Interviewer: Which surface of the target does this nanobody cover?

Designer: A patch of strands, loops and a little helix on a DUF2188 domain-containing protein from Actinomycetes. The structures and outcomes here are all computed predictions, untested by experiment.

Interviewer: The target sequence is: MPNGDVHTVHRDGTWLNEVEGQHAPLDGTFDRKDDAVAAGRKDADARGVEHVIHGLDGQIHEKNSHGHDPRNVPG

The starting binder is: QLQLVESGGGLVQAGGSMRLSCAASGSISSYAMGWHRQAPGKQRELVAAISKYDTEYDDSVKGRFTISRDNTKNTVYLQMNSLKVEDTAVYYCARYVSSYYGAETYWGQGTQVTVSS

Modelled complex:
Amino acid sequence: MPNGDVHTVHRDGTWLNEVEGQHAPLDGTFDRKDDAVAAGRKDADARGVEHVIHGLDGQIHEKNSHGHDPRNVPG
Amino acid sequence: QLQLVESGGGLVQAGGSMRLSCAASGSISSYAMGWHRQAPGKQRELVAAISKYDTEYDDSVKGRFTISRDNTKNTVYLQMNSLKVEDTAVYYCARYVSSYYGAETYWGQGTQVTVSS
Repeated sequence: MPNGDVHTVHRDGTWLNEVEGQHAPLDGTFDRKDDAVAAGRKDADARGVEHVIHGLDGQIHEKNSHGHDPRNVPG
Repeated sequence: QLQLVESGGGLVQAGGSMRLSCAASGSISSYAMGWHRQAPGKQRELVAAISKYDTEYDDSVKGRFTISRDNTKNTVYLQMNSLKVEDTAVYYCARYVSSYYGAETYWGQGTQVTVSS
């Protein structure tokens, strides 16, 4: 089972989510970034991986939907 | 082969306005497009990007710059208002092709924008 991070990217006029190391993107394409981000977060959470959000320019603009995990509370 | 040709740059007083254009030699309708800038001694940085439904702006230009496109003319625009001396740079048009591995970016030749006080 692949365990790579989920990436929200813009390609071919739409937004989509893809998993590092997997050949095919996840199901669904989205006209709006926010819709793709919401779906990608849901998928990343279900998979227990990071969600990496790219800008329209292909660069990583936001990473880590799990930054609030209480198991990592500093002492 | 895609060519991107920027125009509209020049000298402008601080507080003024300027509109840049980027003419593409082919269709841009299925691509995200953008503007980047490079000031002397600095790295090229994103200014604004646009897709069919979304726009993205660097925080330093929000509220002052507006990116737009006309797909029937294969042209992207950058309307720059309330210009500041720190906006002085060479402005480059870009077309992006992206995956999680990165982007293949096609660049124009650049157009100089100089903001004087």

Numbering runs sequentially along each chain, without an antibody scheme, and each trial edits the best design so far, the reference.

In the binder's CDR2, Asp54 hydrogen-bonds to target Trp15 and the Lys33 backbone. In CDR3, Tyr100 lies against target His7, Glu18 and Glu20, with hydrogen bonds to Glu18 and Gly21. Tell me whether p.Asp54Glu with p.Tyr100Phe gains or loses affinity.

Designer: Neither; predicted affinity is about the same, so the reference stays. Glu54 keeps both hydrogen bonds, while Phe100 trades the tyrosine's contacts for target His23. Both edits may be tolerated, or their effects may cancel.

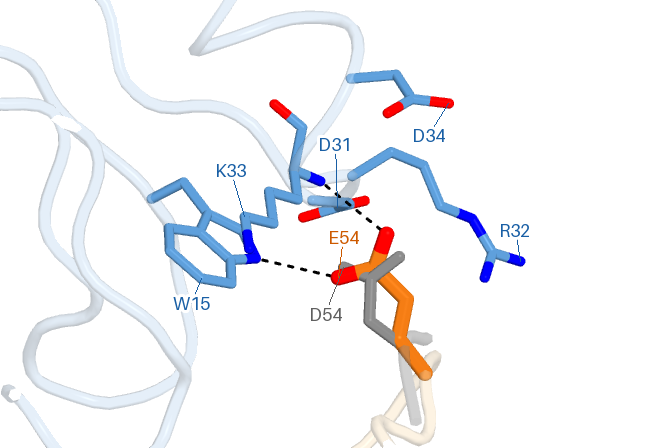
The p.Asp54Glu edit, old side chain gray and new orange, with target residues including Trp15, Arg32 and Lys33 in blue. In every panel, a dashed line is a polar contact in that particular model; a bond that most other predictions lack is treated as absent in the text.

Interviewer: Binder Tyr53, in CDR2, rests against target Asp31 and Arg32. Which direction does binding move with p.Tyr53Asp?

Designer: Downward, in the prediction. Asp53 loses the Arg32 contact and puts a negative charge beside target Asp31, so repulsion probably compounds the loss of the ring.

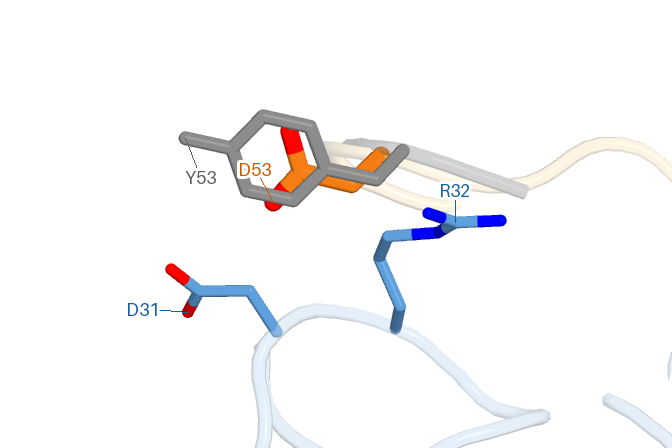
The p.Tyr53Asp edit with target Asp31 and Arg32.

Interviewer: In CDR3, Tyr96 contacts target Leu56 and Asp57, while Tyr100 covers the patch around target Glu18. Does p.Tyr96Lys with p.Tyr100Leu lose affinity?

Designer: Yes, predicted affinity falls sharply. The binder can't be placed reliably, so I can't describe new contacts or say which edit is responsible.

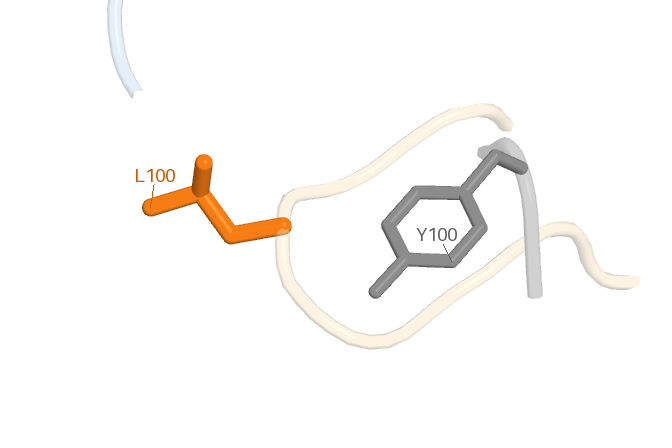
The p.Tyr100Leu edit, with the old binder overlaid on the new pose and no target residue near enough to draw.

Interviewer: Binder Glu56, in CDR2, forms a salt bridge with target Lys33, touches Gly55 and Leu56, and hydrogen-bonds to the Leu56 backbone. It also sits near the target's negative Asp57. Does p.Glu56Asn bind more tightly than the reference?

Designer: No; modelled binding is weaker, and the pose is uncertain. Losing the salt bridge plausibly costs more than relieving the repulsion saves.

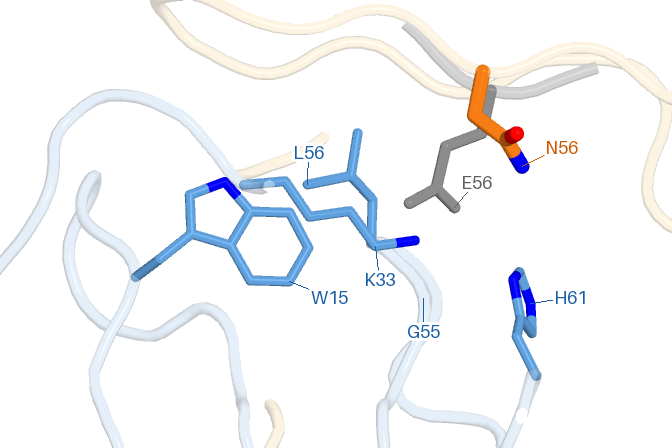
The p.Glu56Asn edit with target Trp15, Lys33, Gly55, Leu56 and His61.

Interviewer: Ala49 in CDR2 also touches target Leu56. What happens when the binder carries p.Ala49Phe, plus p.Glu56Ile at the salt bridge?

Designer: Binding is predicted to deteriorate greatly, with no dependable pose. Isoleucine can't pair with target Lys33, and phenylalanine may crowd Leu56, but the effects aren't separated.

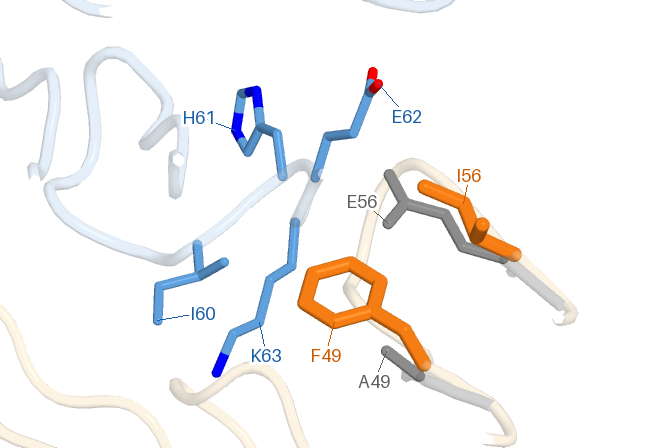
The p.Glu56Ile and p.Ala49Phe edits, old binder overlaid on the new pose, with target Ile60, His61, Glu62 and Lys63.

Interviewer: With p.Glu56Gly, the binder side chain that reaches target Lys33 goes altogether. Would I regret ordering it?

Designer: Probably; computed binding gets worse. The placement is unclear, but glycine offers neither charge nor side-chain packing, and it may loosen the backbone.

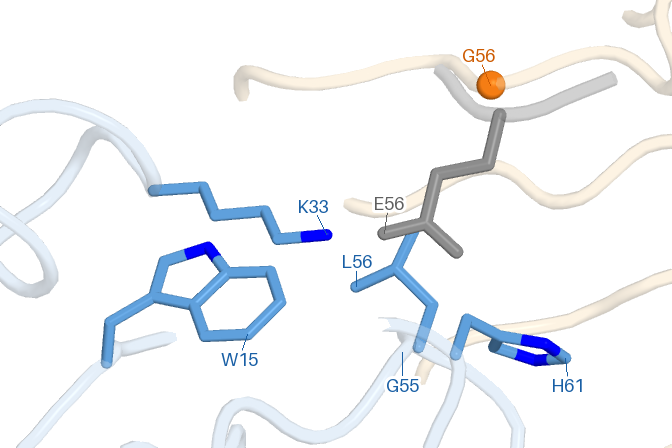
The p.Glu56Gly edit with target residues including Lys33, Gly55 and Leu56.

Interviewer: Ser30 in CDR1 shares a backbone-to-backbone hydrogen bond with target Gly13. Does p.Ser30Asn gain or lose affinity?

Designer: Neither; expected affinity is about unchanged, and the edit isn't kept. The bond survives, presumably because it doesn't involve the side chain.

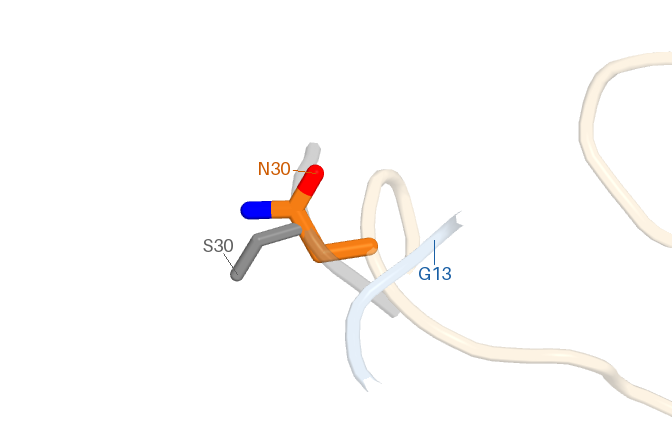
The p.Ser30Asn edit with target Gly13.

Interviewer: Take p.Ser30Lys at that Gly13 contact, with p.Asp54Tyr where the binder hydrogen-bonds to target Trp15 and Lys33. Which way does binding move?

Designer: Steeply downward in the prediction, without a trustworthy pose. A bulky ring may fit poorly where a small carboxylate accepted hydrogen bonds, though the lysine could also contribute.

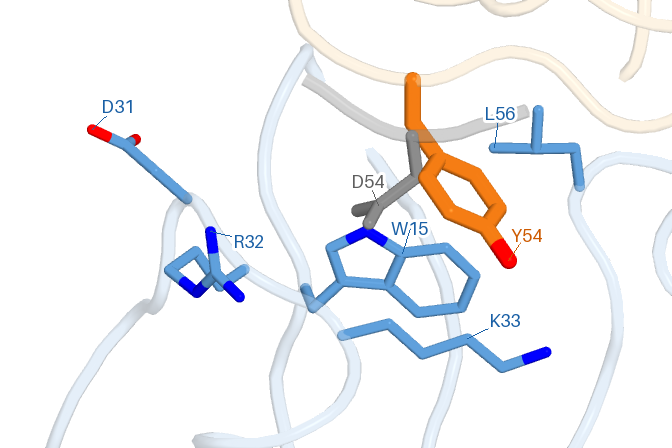
The p.Asp54Tyr edit with target residues including Trp15, Arg32 and Lys33.

Interviewer: Binder Glu56 touches the target's nonpolar Leu56 as well as its charged Lys33. Does p.Glu56Leu lose affinity?

Designer: Yes, the predicted loss is large, and the pose is unresolved. Asparagine, glycine and leucine all fall short here, which suggests that the carboxylate matters and hydrophobic bulk can't replace it.

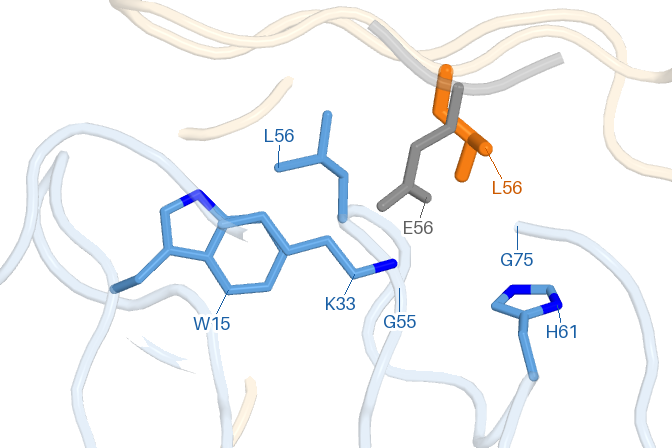
The p.Glu56Leu edit with target residues including Lys33, Gly55 and Leu56.

Interviewer: Ser51 in CDR2 sits against target His10 and Leu56. Does p.Ser51Ala bind more tightly than the reference?

Designer: Yes, it is predicted to bind more tightly and becomes the reference. Ala51 touches the same residues. The serine makes no hydrogen bond to the target, so removing its hydroxyl probably avoids burying a polar group against leucine.

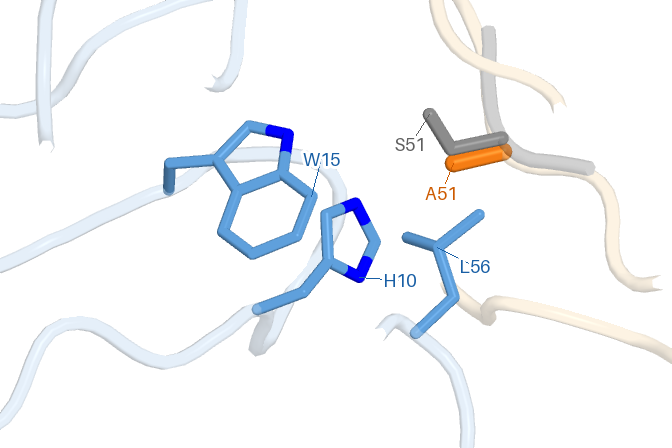
The p.Ser51Ala edit with target His10, Trp15 and Leu56.

Interviewer: Binder Ser30 still bonds to the backbone of target Gly13. What happens with p.Ser30Asp?

Designer: Modelled binding stays about level, so serine remains. Aspartate keeps the backbone bond, as asparagine does, again suggesting some freedom in this side chain.

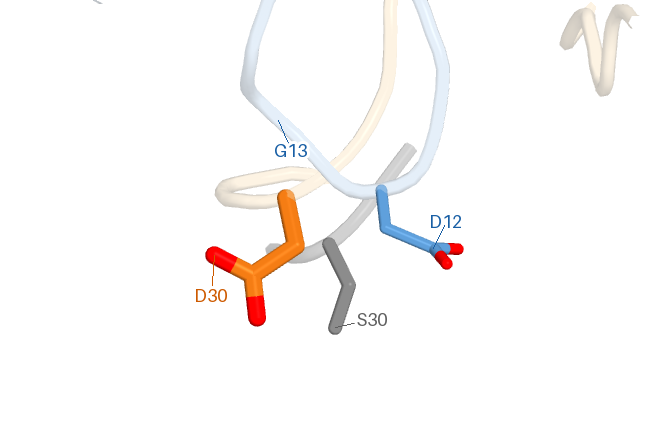
The p.Ser30Asp edit with target Asp12 and Gly13.

Interviewer: Tyr31 in CDR1 only grazes target His10. Is p.Tyr31Gln something I'd regret ordering?

Designer: No, it improves predicted binding and joins Ala51 in the reference. Gln31 has no consistent target contact. Elsewhere, hydrogen bonds to target Arg11 rearrange around binder Ser98 and Ser99, binder Glu56 is no longer near target Asp57, and binder Tyr100 leaves target His7. These shifts don't clearly explain the gain.

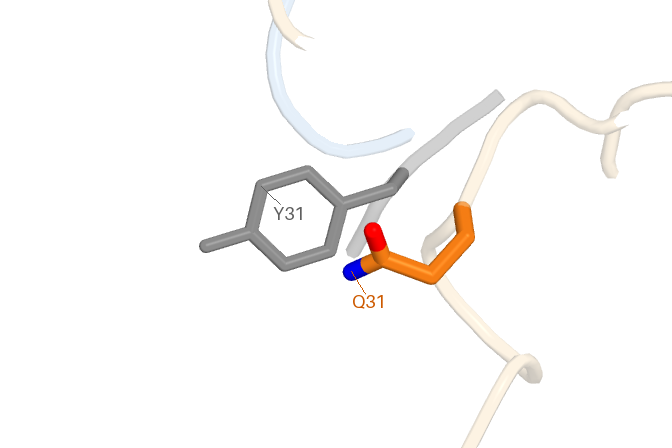
The p.Tyr31Gln edit, with no target residue near enough to draw.

Interviewer: Ala103 in CDR3 just brushes target Gly58. Tell me whether p.Ala103Val gains or loses affinity.

Designer: Neither; computed affinity is much the same, and alanine stays. Valine reaches target Asp57 and Gly58, but extra contact with an acid and a glycine may offer little hydrophobic reward.

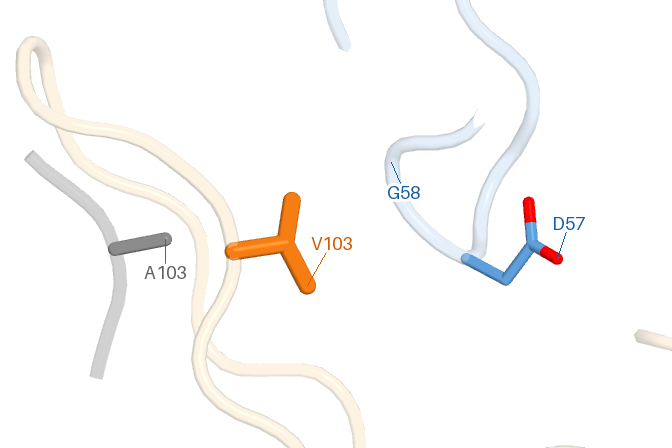
The p.Ala103Val edit with target Asp57 and Gly58.

Interviewer: Binder Tyr53 meets target Asp31 and Arg32, and binder Tyr96 meets target Leu56 and Asp57. Where does binding go with p.Tyr53Asp plus p.Tyr96Asn?

Designer: Far downward, as modelled. Asp53 again faces target Asp31, although binder Lys52 now forms a salt bridge to that residue. Asn96 touches target Asp57 and hydrogen-bonds to the Leu56 backbone, while CDR3 bonds to target Arg11 disappear. Since p.Tyr53Asp is unfavorable alone, it likely contributes; the asparagine's share is unknown.

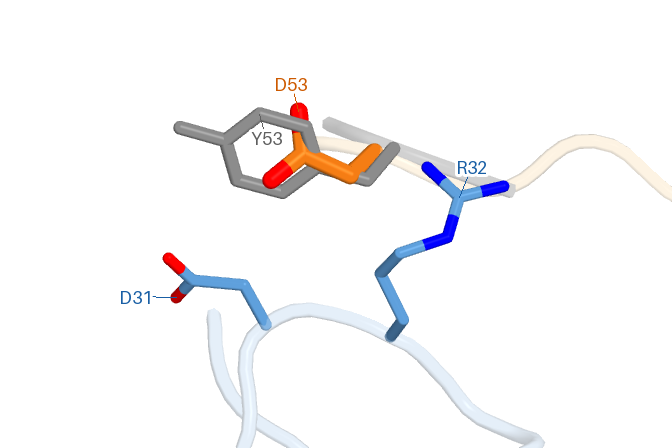
The p.Tyr53Asp edit beside target Asp31 and Arg32.

Interviewer: On its own, p.Tyr96Lys puts a positive charge where the binder's ring meets target Leu56 and Asp57. Does it lose affinity?

Designer: Yes, a great deal of predicted affinity is lost, and no reliable pose emerges. A nearby acid doesn't guarantee a salt bridge. Perhaps lysine's charge is costly to bury beside target Leu56.

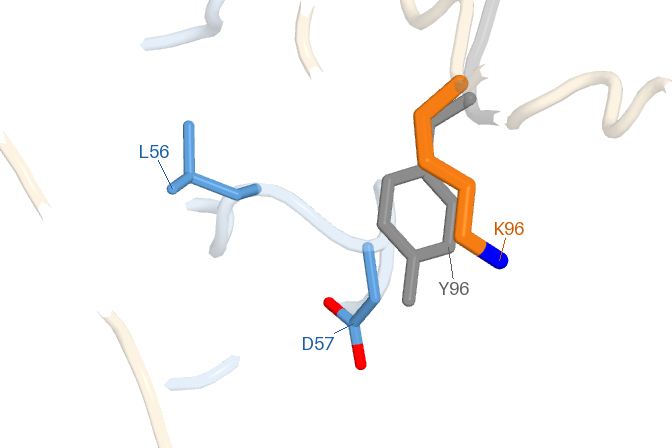
The p.Tyr96Lys edit with target Leu56 and Asp57.

Interviewer: Ser99 in CDR3 hydrogen-bonds through its backbone to target Arg11. Does p.Ser99Glu bind more tightly than the reference?

Designer: No, expected binding is essentially unchanged, and the reference stands. Glu99 keeps the backbone bond but forms no salt bridge with the arginine, so its charge apparently adds little.

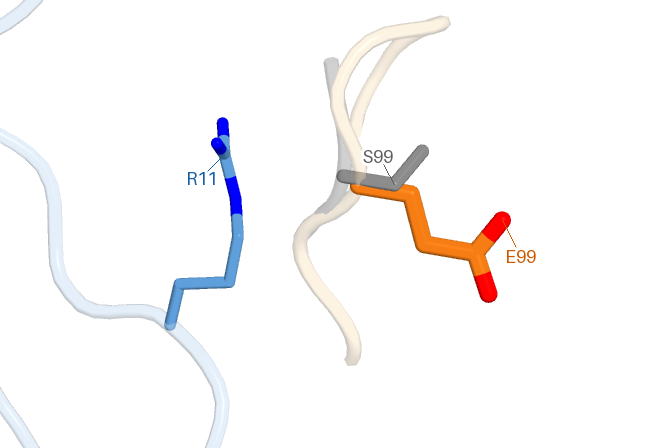
The p.Ser99Glu edit with target Arg11.

Interviewer: Binder Ser30 bonds to target Gly13, and binder Tyr96 lies against target Leu56 and Asp57. What happens with p.Ser30Asn and p.Tyr96Thr together?

Designer: Binding is predicted to improve, and both edits are kept. Asn30 rests against Gly13, and Thr96 retains only the Asp57 contact. Binder Gln31, Ala32 and Lys52 gain contacts with target Asp12, His10 and Asp31 respectively, while some CDR3 bonding to Arg11 is lost. A compact, uncharged residue at 96 may let the other loops settle closer. The neutral result for p.Ser30Asn alone points toward threonine, but it comes from an earlier reference, so the credit stays with the pair.

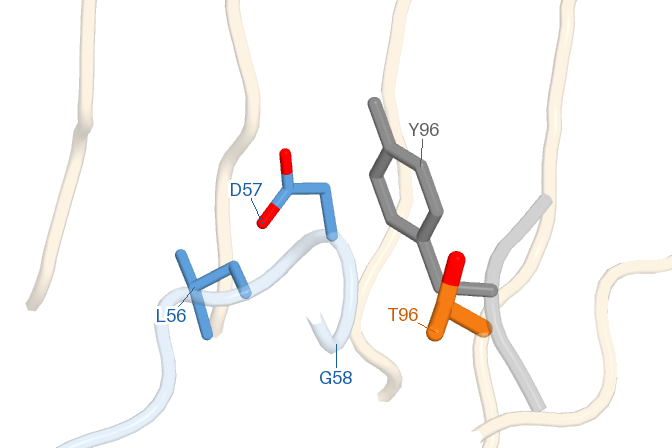
The p.Tyr96Thr edit with target Leu56, Asp57 and Gly58.

Interviewer: Which design is best overall?

Designer: The one carrying p.Ser30Asn, p.Tyr31Gln, p.Ser51Ala and p.Tyr96Thr. Its predicted binding is far better than the starting binder's, and its interface is modelled with confidence.

Its sequence is: QLQLVESGGGLVQAGGSMRLSCAASGSISNQAMGWHRQAPGKQRELVAAIAKYDTEYDDSVKGRFTISRDNTKNTVYLQMNSLKVEDTAVYYCARTVSSYYGAETYWGQGTQVTVSS

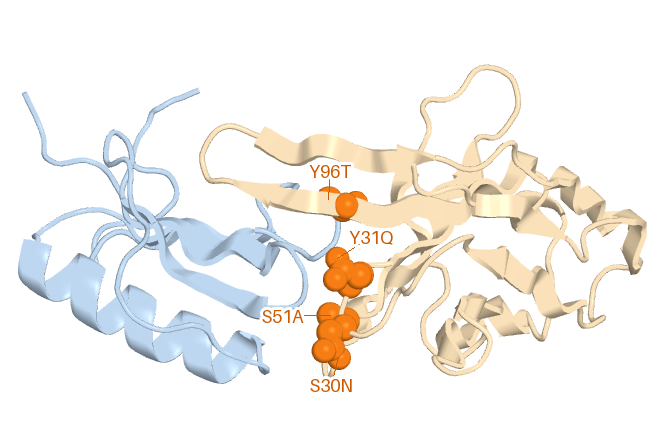
The whole final complex, target pale blue and binder pale orange, with side chains that differ from the start as orange spheres.

Interviewer: What does this target want from a binder?

Designer: The predictions favor a CDR2 that combines charge pairing with close packing. That means binder Glu56 paired with target Lys33, an acid at binder 54 for target Trp15 and the Lys33 backbone, and binder Tyr53 against target Asp31 and Arg32. Small nonpolar side chains seem to suit target Leu56, which meets the binder's alanines at 32, 49 and 51.

Elsewhere on the binder, they favor glutamine over tyrosine at 31, and threonine at 96 alongside Asn30. Tyr100 covers the patch around target Glu18, though no edit isolates its value. Binder positions 30 and 99 tolerate the acidic replacements tried, and 103 accepts valine, all without clear gain.

The predictions argue against replacing the binder's Glu56 with an uncharged residue, putting aspartate at 53 opposite target Asp31, or putting lysine at 96. Large rings at binder 49 and 54 are also suspect, although each appears only alongside another edit.